Interviewer: The target is a GCN5-related N-acetyltransferase from Alphaproteobacteria: MREPRIPSITTDRLTLRGFSATDRDAYAALRGDPDVVRYLPGGEALVAFAEQIADTRIAAFREGWKRGFGVWAVEEAATGTFVGQAGLAAMDRTADVEVLYALARPYWGKGFAREAAAAALRFGFERVGLDRIVAFVLPENGASARVLEAVGLRSTGETDYNGFKVQGFAIEADEWRANGWVRK

The starting minibinder is: MLSIEEYKERVISLLRQIDRAMRGYPNPDNEIFFKYLVESLDKEQLKKLYEALIKYAEKYGIKYYIIS

In silico complex, binder last:
């Protein structure tokens, strides 16, 4: 089966593009950084497997795009340097779609996560036609919560699963369009 | 002694349980990734990952069960 065409998006400073095999080493470095993976499922348990993750996760990202949306490799537009991942992921059992991102440490504090998340939201609402986009953040991950709020998601409260708490966020398509309408 | 297949089943089950605990619901793209990852590992790597995932879940208070 042919690989799906993955659209590219250019922002002021970033290019969001499909992952390719040439991203393998940079992605392994991302997954091997304990500070980056701290809030990802499995966290430090997976650091020792960063190479195997890079070998398999890129293929999984490409496969996921068959549904019409997915996760991009994020690069700095001026240099072509790998920055991290950002995009949209389907949720099992709920029809919801979540926005997600993880950037390499040198690119923190520059507004890149906000810029990438905003681009993913626009794609989801304008190109895919999603009704809403959600996100889930560990309570101690305040940086991620601030990014989500900055791009317009509102807190929906805590979810408790087996005693493990996460903060929910959401934005509806009508809410997103109304904000864009006002700014025009 | 567990076979490689039994380790694969236990590891992927733990990954699913951790993913669900941290995200609230399973993510199909993570499911694809978990399957690819487990298939890429030999038995020694699977045992190491299995033990690391148990330690991780216990460290962070994630409740889990071991499939038979």
């Amino acid at each position: 089966m042919r690989e799906p065409r993955i659209p590219s998006i250019t922002t002021d400073r970033l290019t969001l593009r499909g992952f390719s095999a040439t991203d393998r080493d940079a992605y392994a470095a991302l997954r091997g950084d304990p500070d980056v993976v701290r809030y990802l499922p499995g966290g430090e348990a997976l650091v020792a497997f960063a190479e195997q993750i890079a070998d398999t996760r890129i293929a999984a990202f490409r496969e996921g795009w068959k549904r019409g949306f997915g996760v991009w490799a994020v690069e700095e537009a001026a240099t072509g340097t790998f920055v991290g991942q950002a995009g949209l992921a389907a949720m099992d059992r709920t029809a919801d779609v979540e926005v997600l991102y993880a950037l390499a440490r040198p690119y923190w504090g520059k507004g890149f996560a906000r810029e990438a998340a905003a681009a993913a939201l626009r794609f989801g609402f304008e190109r895919v036609g999603l009704d809403r986009i959600v996100a889930f953040v560990l309570p101690e991950n305040g940086a991620s919560a601030r990014v989500l709020e900055a791009v317009g998601l509102r807190s929906t409260g805590e979810t408790d699963y087996n005693g493990f708490k996460v903060q929910g966020f959401a934005i509806e398509a009508d809410e997103w369009r109304a904000n864009g309408w006002v700014r025009k | 002694m567990l076979s490689i297949e039994e380790y694969k089943e236990r590891v992927i089950s733990l990954l699913r349980q951790i993913d669900r605990a941290m995200r609230g619901y399973p993510n199909p793209d993570n499911e694809i990734f978990f399957k690819y990852l487990v298939e890429s590992l030999d038995k020694e790597q699977l045992k190491k990952l299995y033990e690391a995932l148990i330690k991780y879940a216990e460290k962070y208070g994630i409740k889990y069960y071991i499939i038979s």

Designer: All structures and binding effects here are computed estimates, untested by experiment.

Interviewer: Binder D19, in helix 1, rests against target P41. Would D19N leave it binding any differently from the starting design?

Designer: Yes, more strongly, by prediction, so this mutant becomes the incumbent. N19 still rests on P41, while binder Y25 gains target F136 and binder M22 loses target L40. A neutral amide may suit a nonpolar proline better than a charge does.

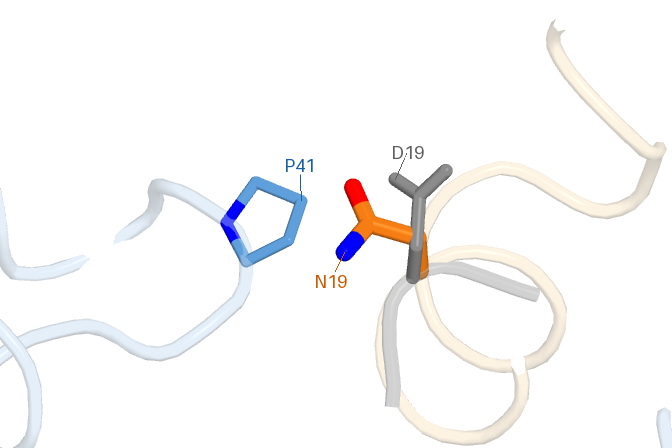
D19N beside target P41, with the old side chain gray, the new one orange and target residues blue. Here and below, any dashes link polar atoms that lie close in one sampled model; the text counts only contacts that most of the models share.

Interviewer: Suppose someone swaps in P28K, Q45K and S68N. P28, in helix 2, meets target A90, M91 and D92; Q45 grazes target F49 and Q52; S68 has no lasting contact. Is that an upgrade?

Designer: Yes, a predicted upgrade, and all three carry forward. K28 adds contact with target R67, a salt bridge to D92 and a backbone hydrogen bond to A90. Unlike proline, lysine has a backbone NH to donate. The other positions engage the target no more than before, so K28 is the likeliest contributor, though it isn't isolated.

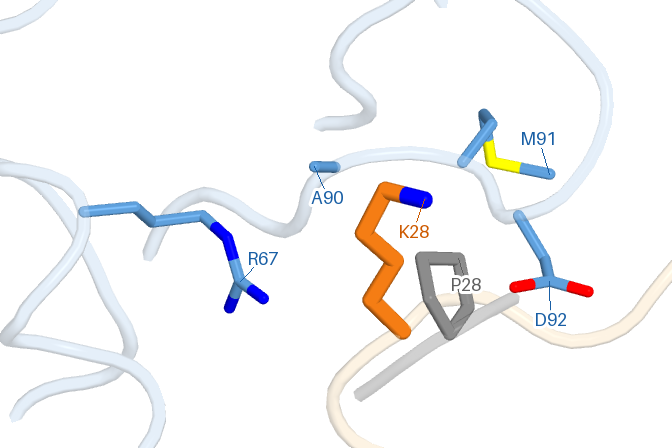
P28K with target R67, A90, M91 and D92.

Interviewer: F33, in helix 2, lies against target I53, T56 and R57. Does F33W make a better or a worse binder?

Designer: Neither; it stays comparable in the model, and we keep F33. Tryptophan holds the same contacts and hydrogen-bonds to T56, perhaps only replacing a bond that water would supply.

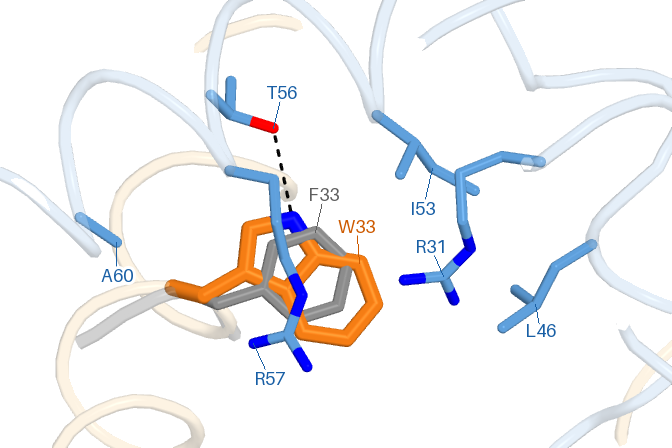
F33W near target I53, T56 and R57.

Interviewer: Binder loop residue Y25 now leans on target R93, and N30 in helix 2 skims target R57. Do Y25G and N30D bring about stronger binding than the incumbent's?

Designer: Yes, stronger binding is predicted, and this is the new incumbent. D30 forms a salt bridge with R57, while G25 only brushes target M91. Charge pairing could help, as could a more flexible loop; I can't separate them.

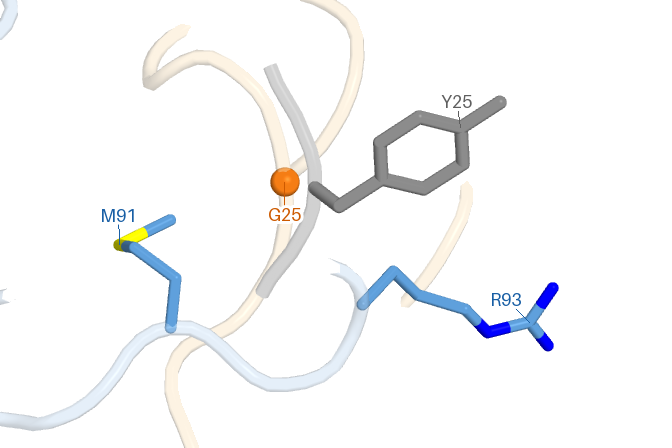
Y25G with target M91 and R93.

Interviewer: R23, in the same loop, touches target P41 and pairs with E98. G25 brushes M91, and K28 bonds to A90 and D92. Is the R23W, G25Y, K28M mutant an improvement or a regression?

Designer: A large predicted regression, so it's dropped. W23 lies against target Y39, P41, F136 and L138, Y25 returns to R93, and M28 keeps the backbone bond to A90. But the salt bridges to E98 and D92 vanish. Nonpolar packing seemingly can't replace them, though the restored tyrosine may share the blame.

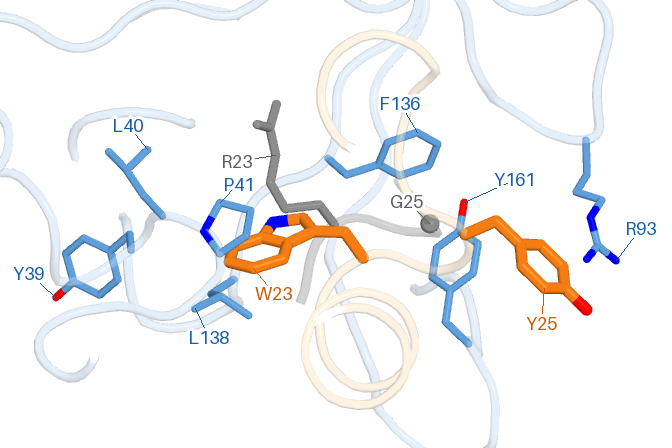
R23W and G25Y near target Y39, P41, R93, F136 and L138.

Interviewer: Back to binder F33, on target I53, T56 and R57. Would F33Y change binding?

Designer: No, essentially no change is expected, and F33 stays. Tyrosine touches the same residues. With tryptophan also comparable, an aromatic ring seems sufficient here.

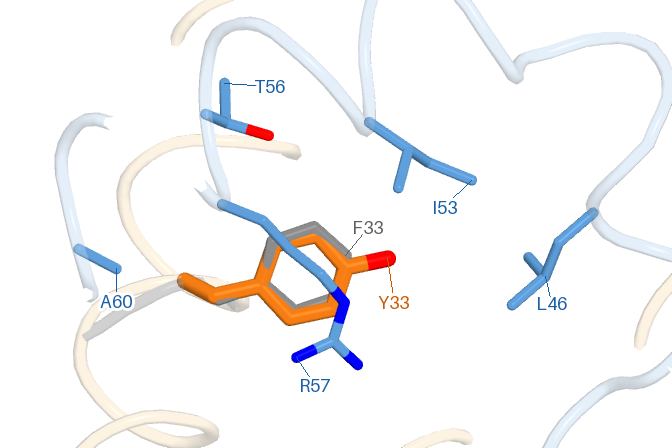
F33Y near target I53, T56 and R57.

Interviewer: A21, in helix 1, nestles against target Y161 and F164. Would A21P be an upgrade?

Designer: No, a predicted downgrade, and we keep alanine. P21 loses both aromatic partners and just grazes target V166, while binder I18 and M22 lose P41. Proline probably distorts the helix, disturbing its neighbors.

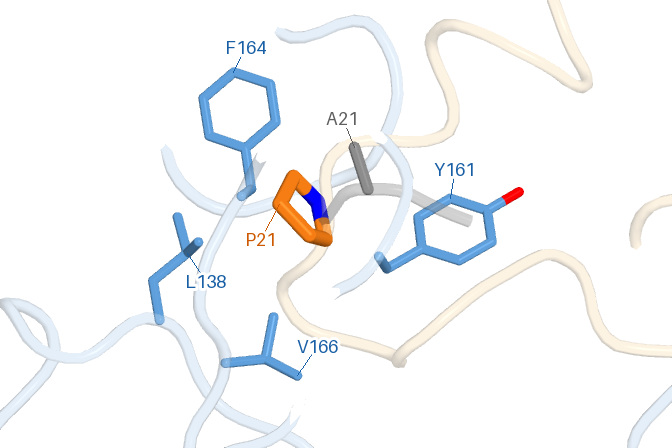
A21P near target Y161, F164 and V166.

Interviewer: A52, in helix 3, touches target A45. Does A52K make a better or a worse binder?

Designer: Neither; the prediction is comparable, so the incumbent stands. K52 still touches A45, and binder L41 and K48 pick up target F49. The lysine finds no acidic partner, which may be why it adds nothing.

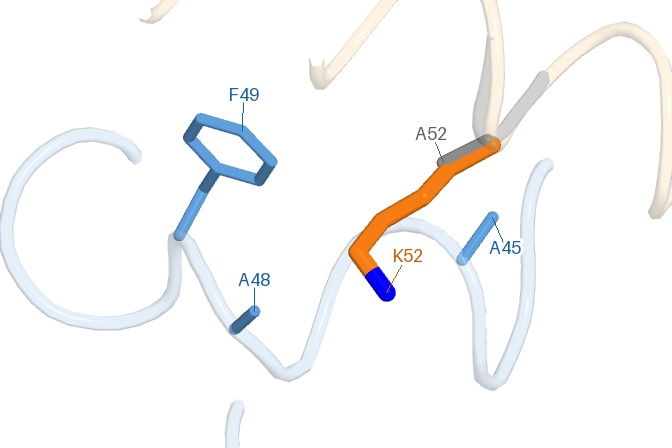
A52K near target A45 and F49.

Interviewer: L41, in the loop after helix 2, contacts target Q52. Does L41F bring about stronger binding?

Designer: No; modeled binding matches the incumbent's, and leucine stays. F41 reaches target F49 as well, and binder L37 gains target I53. The contacts don't explain why this extra packing earns nothing.

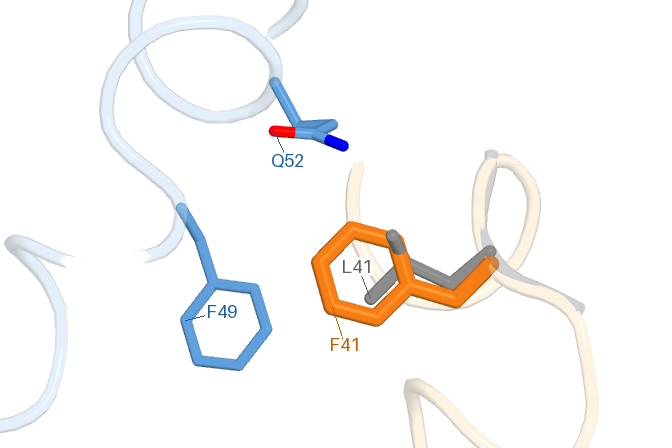
L41F with target F49 and Q52.

Interviewer: M22, in helix 1, sits among target P41, L138 and F164, and L41 is on Q52. Is M22F with L41N an improvement or a regression?

Designer: A predicted regression, which we leave behind. F22 keeps those partners and adds target L40, but binder R23 loses P41. N41 hardly reaches Q52, and binder L37 loses it. A rigid ring may shift the loop, or asparagine may weaken the packing around Q52.

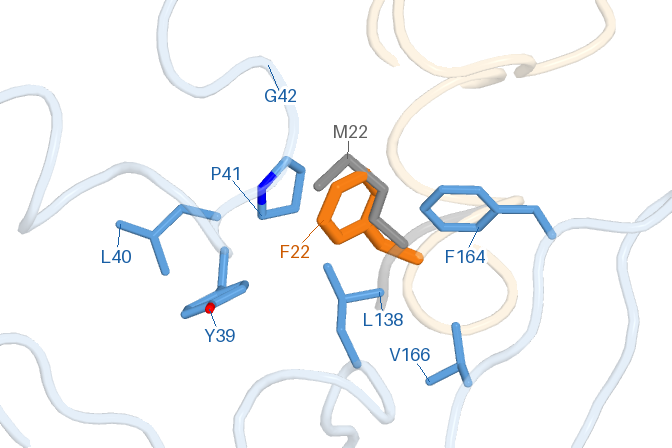
M22F near target L40, P41, L138 and F164.

Interviewer: Besides M22 on P41, L138 and F164, binder Y36 covers target T56, A59 and A60, and Y60 hydrogen-bonds to target E44. Would M22Q, Y36L and Y60W together change binding?

Designer: No, essentially not in the model, and none is kept. Q22 retains L138 and F164 and bonds to the target's G42 backbone. L36 covers the same patch as tyrosine, and W60 merely skims E44 and F164. These positions look tolerant, although gains and losses could cancel.

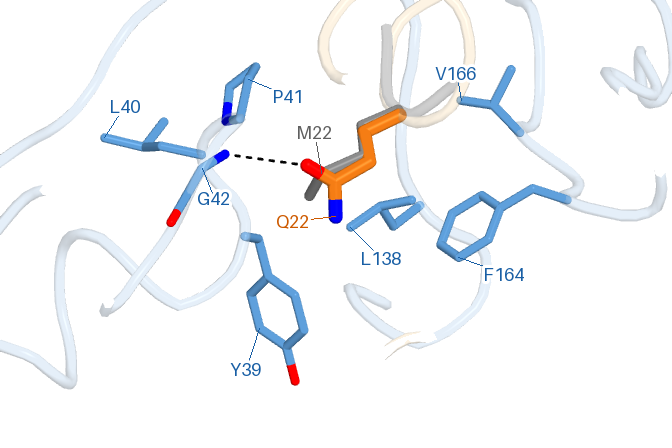
M22Q near target G42, L138 and F164.

Interviewer: Suppose someone swaps in Y60K alone, where the tyrosine touches and bonds to target E44. An upgrade?

Designer: No, more of a wash by prediction; Y60 remains. K60 forms no salt bridge with E44 and only grazes target R38 and F164. The tyrosine's hydrogen bond therefore looks dispensable.

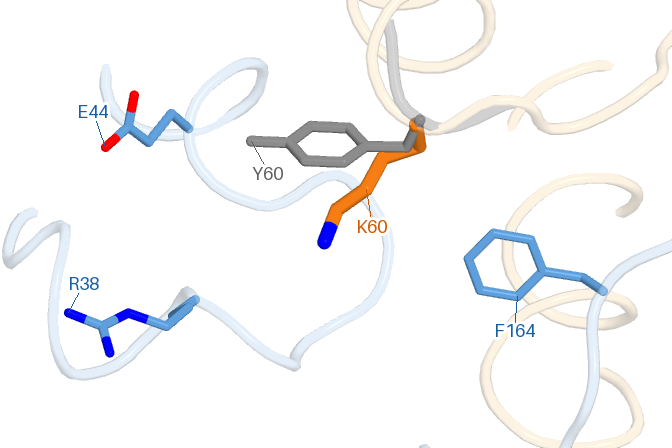
Y60K with target R38, E44 and F164.

Interviewer: Y56, in helix 3, lies along target G42, G43, E44 and A45. Y60 bonds to E44, and G61 brushes target F164. Do Y56N, Y60N and G61W make a better or a worse binder?

Designer: A worse binder, as modeled, so the incumbent holds. N56 keeps only A45, while N60 and W61 just skim F164. Since position 60 tolerates other swaps, I suspect losing Y56, whose flat ring suits a glycine-rich stretch. Replacing the flexible G61 could also hurt.

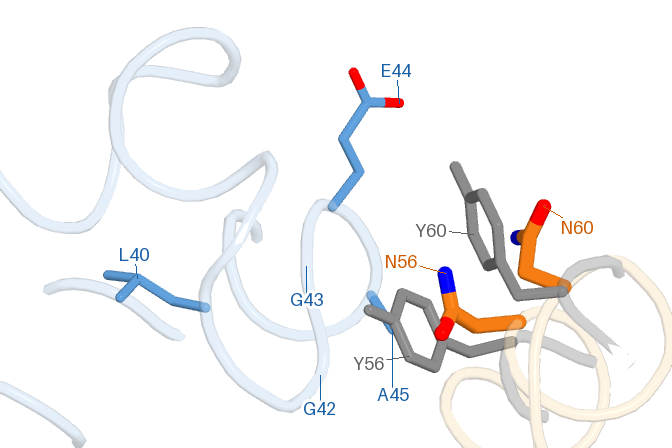
Y56N and Y60N near target G42, G43, E44 and A45.

Interviewer: D29, in helix 2, forms a salt bridge with target R67. Does D29V bring about stronger binding?

Designer: No; predicted binding matches the incumbent's, and D29 stays. Valine settles against target A60 and F61, while binder K28 sits near the like-charged R67. Nonpolar contact may offset the lost bridge.

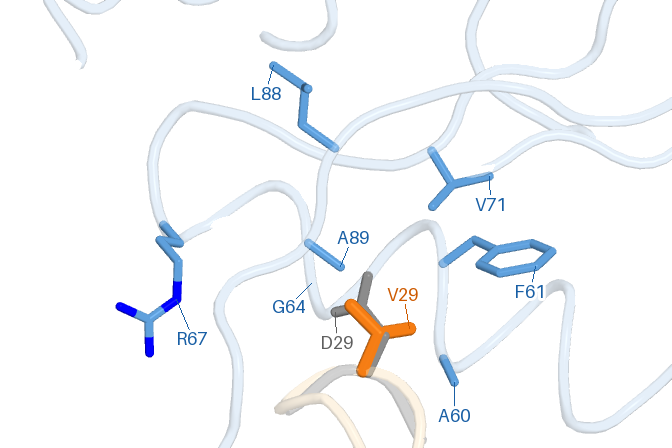
D29V near target A60, F61 and R67.

Interviewer: Binder A21 touches target Y161 and F164, and D30 pairs with target R57. Is A21M with D30Y an improvement or a regression?

Designer: A predicted regression, and neither is kept. M21 retains its partners and adds target N162, which binder K63 loses. Y30 touches R57 without a salt bridge. The missing charge is a plausible cause, but methionine may also crowd its site.

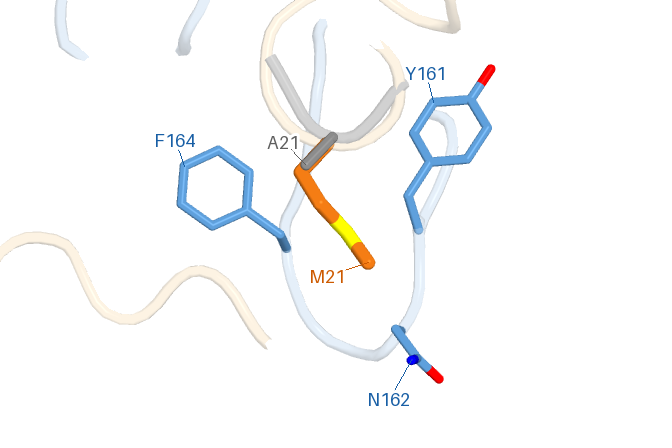
A21M with target Y161, N162 and F164.

Interviewer: Which design comes out best?

Designer: The one carrying D19N, Y25G, P28K, N30D, Q45K and S68N. It is predicted to bind far better than the start, with a confidently modeled interface: MLSIEEYKERVISLLRQINRAMRGGPNKDDEIFFKYLVESLDKEKLKKLYEALIKYAEKYGIKYYIIN

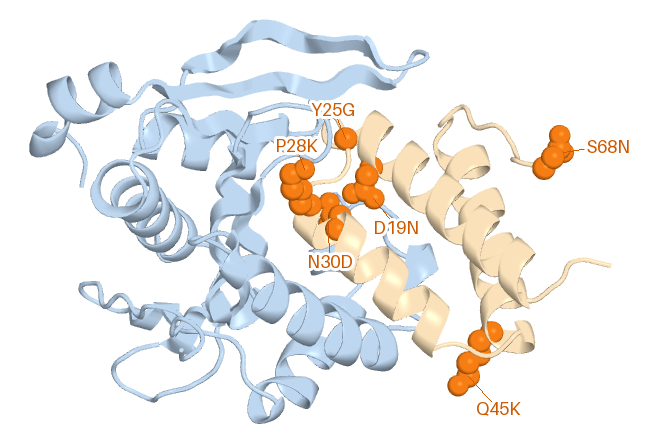
The final complex, target pale blue and binder pale orange, with side chains that differ from the start as orange spheres.

Interviewer: What does this target want from a binder?

Designer: The predictions favor complementary charges around the first loop and helix 2: binder R23 with target E98, K28 with D92, and D30 with R57, alongside a flexible glycine at 25. That evidence comes from combined swaps, so individual shares are uncertain.

They also favor neutral N19 beside target P41, small A21 against Y161 and F164, and a flexible side chain at 22. An aromatic at 33 and a hydrophobic residue at 36 cover the target helix around T56, and Y56 covers G42 to A45. Binder positions 29, 52 and 60 look forgiving, and 41 accepts leucine or phenylalanine.

They argue against proline at 21, trading the charges at 23, 28 and 30 for nonpolar bulk, and shrinking the helix 3 tyrosines together. Extra contacts alone don't reliably improve predicted binding.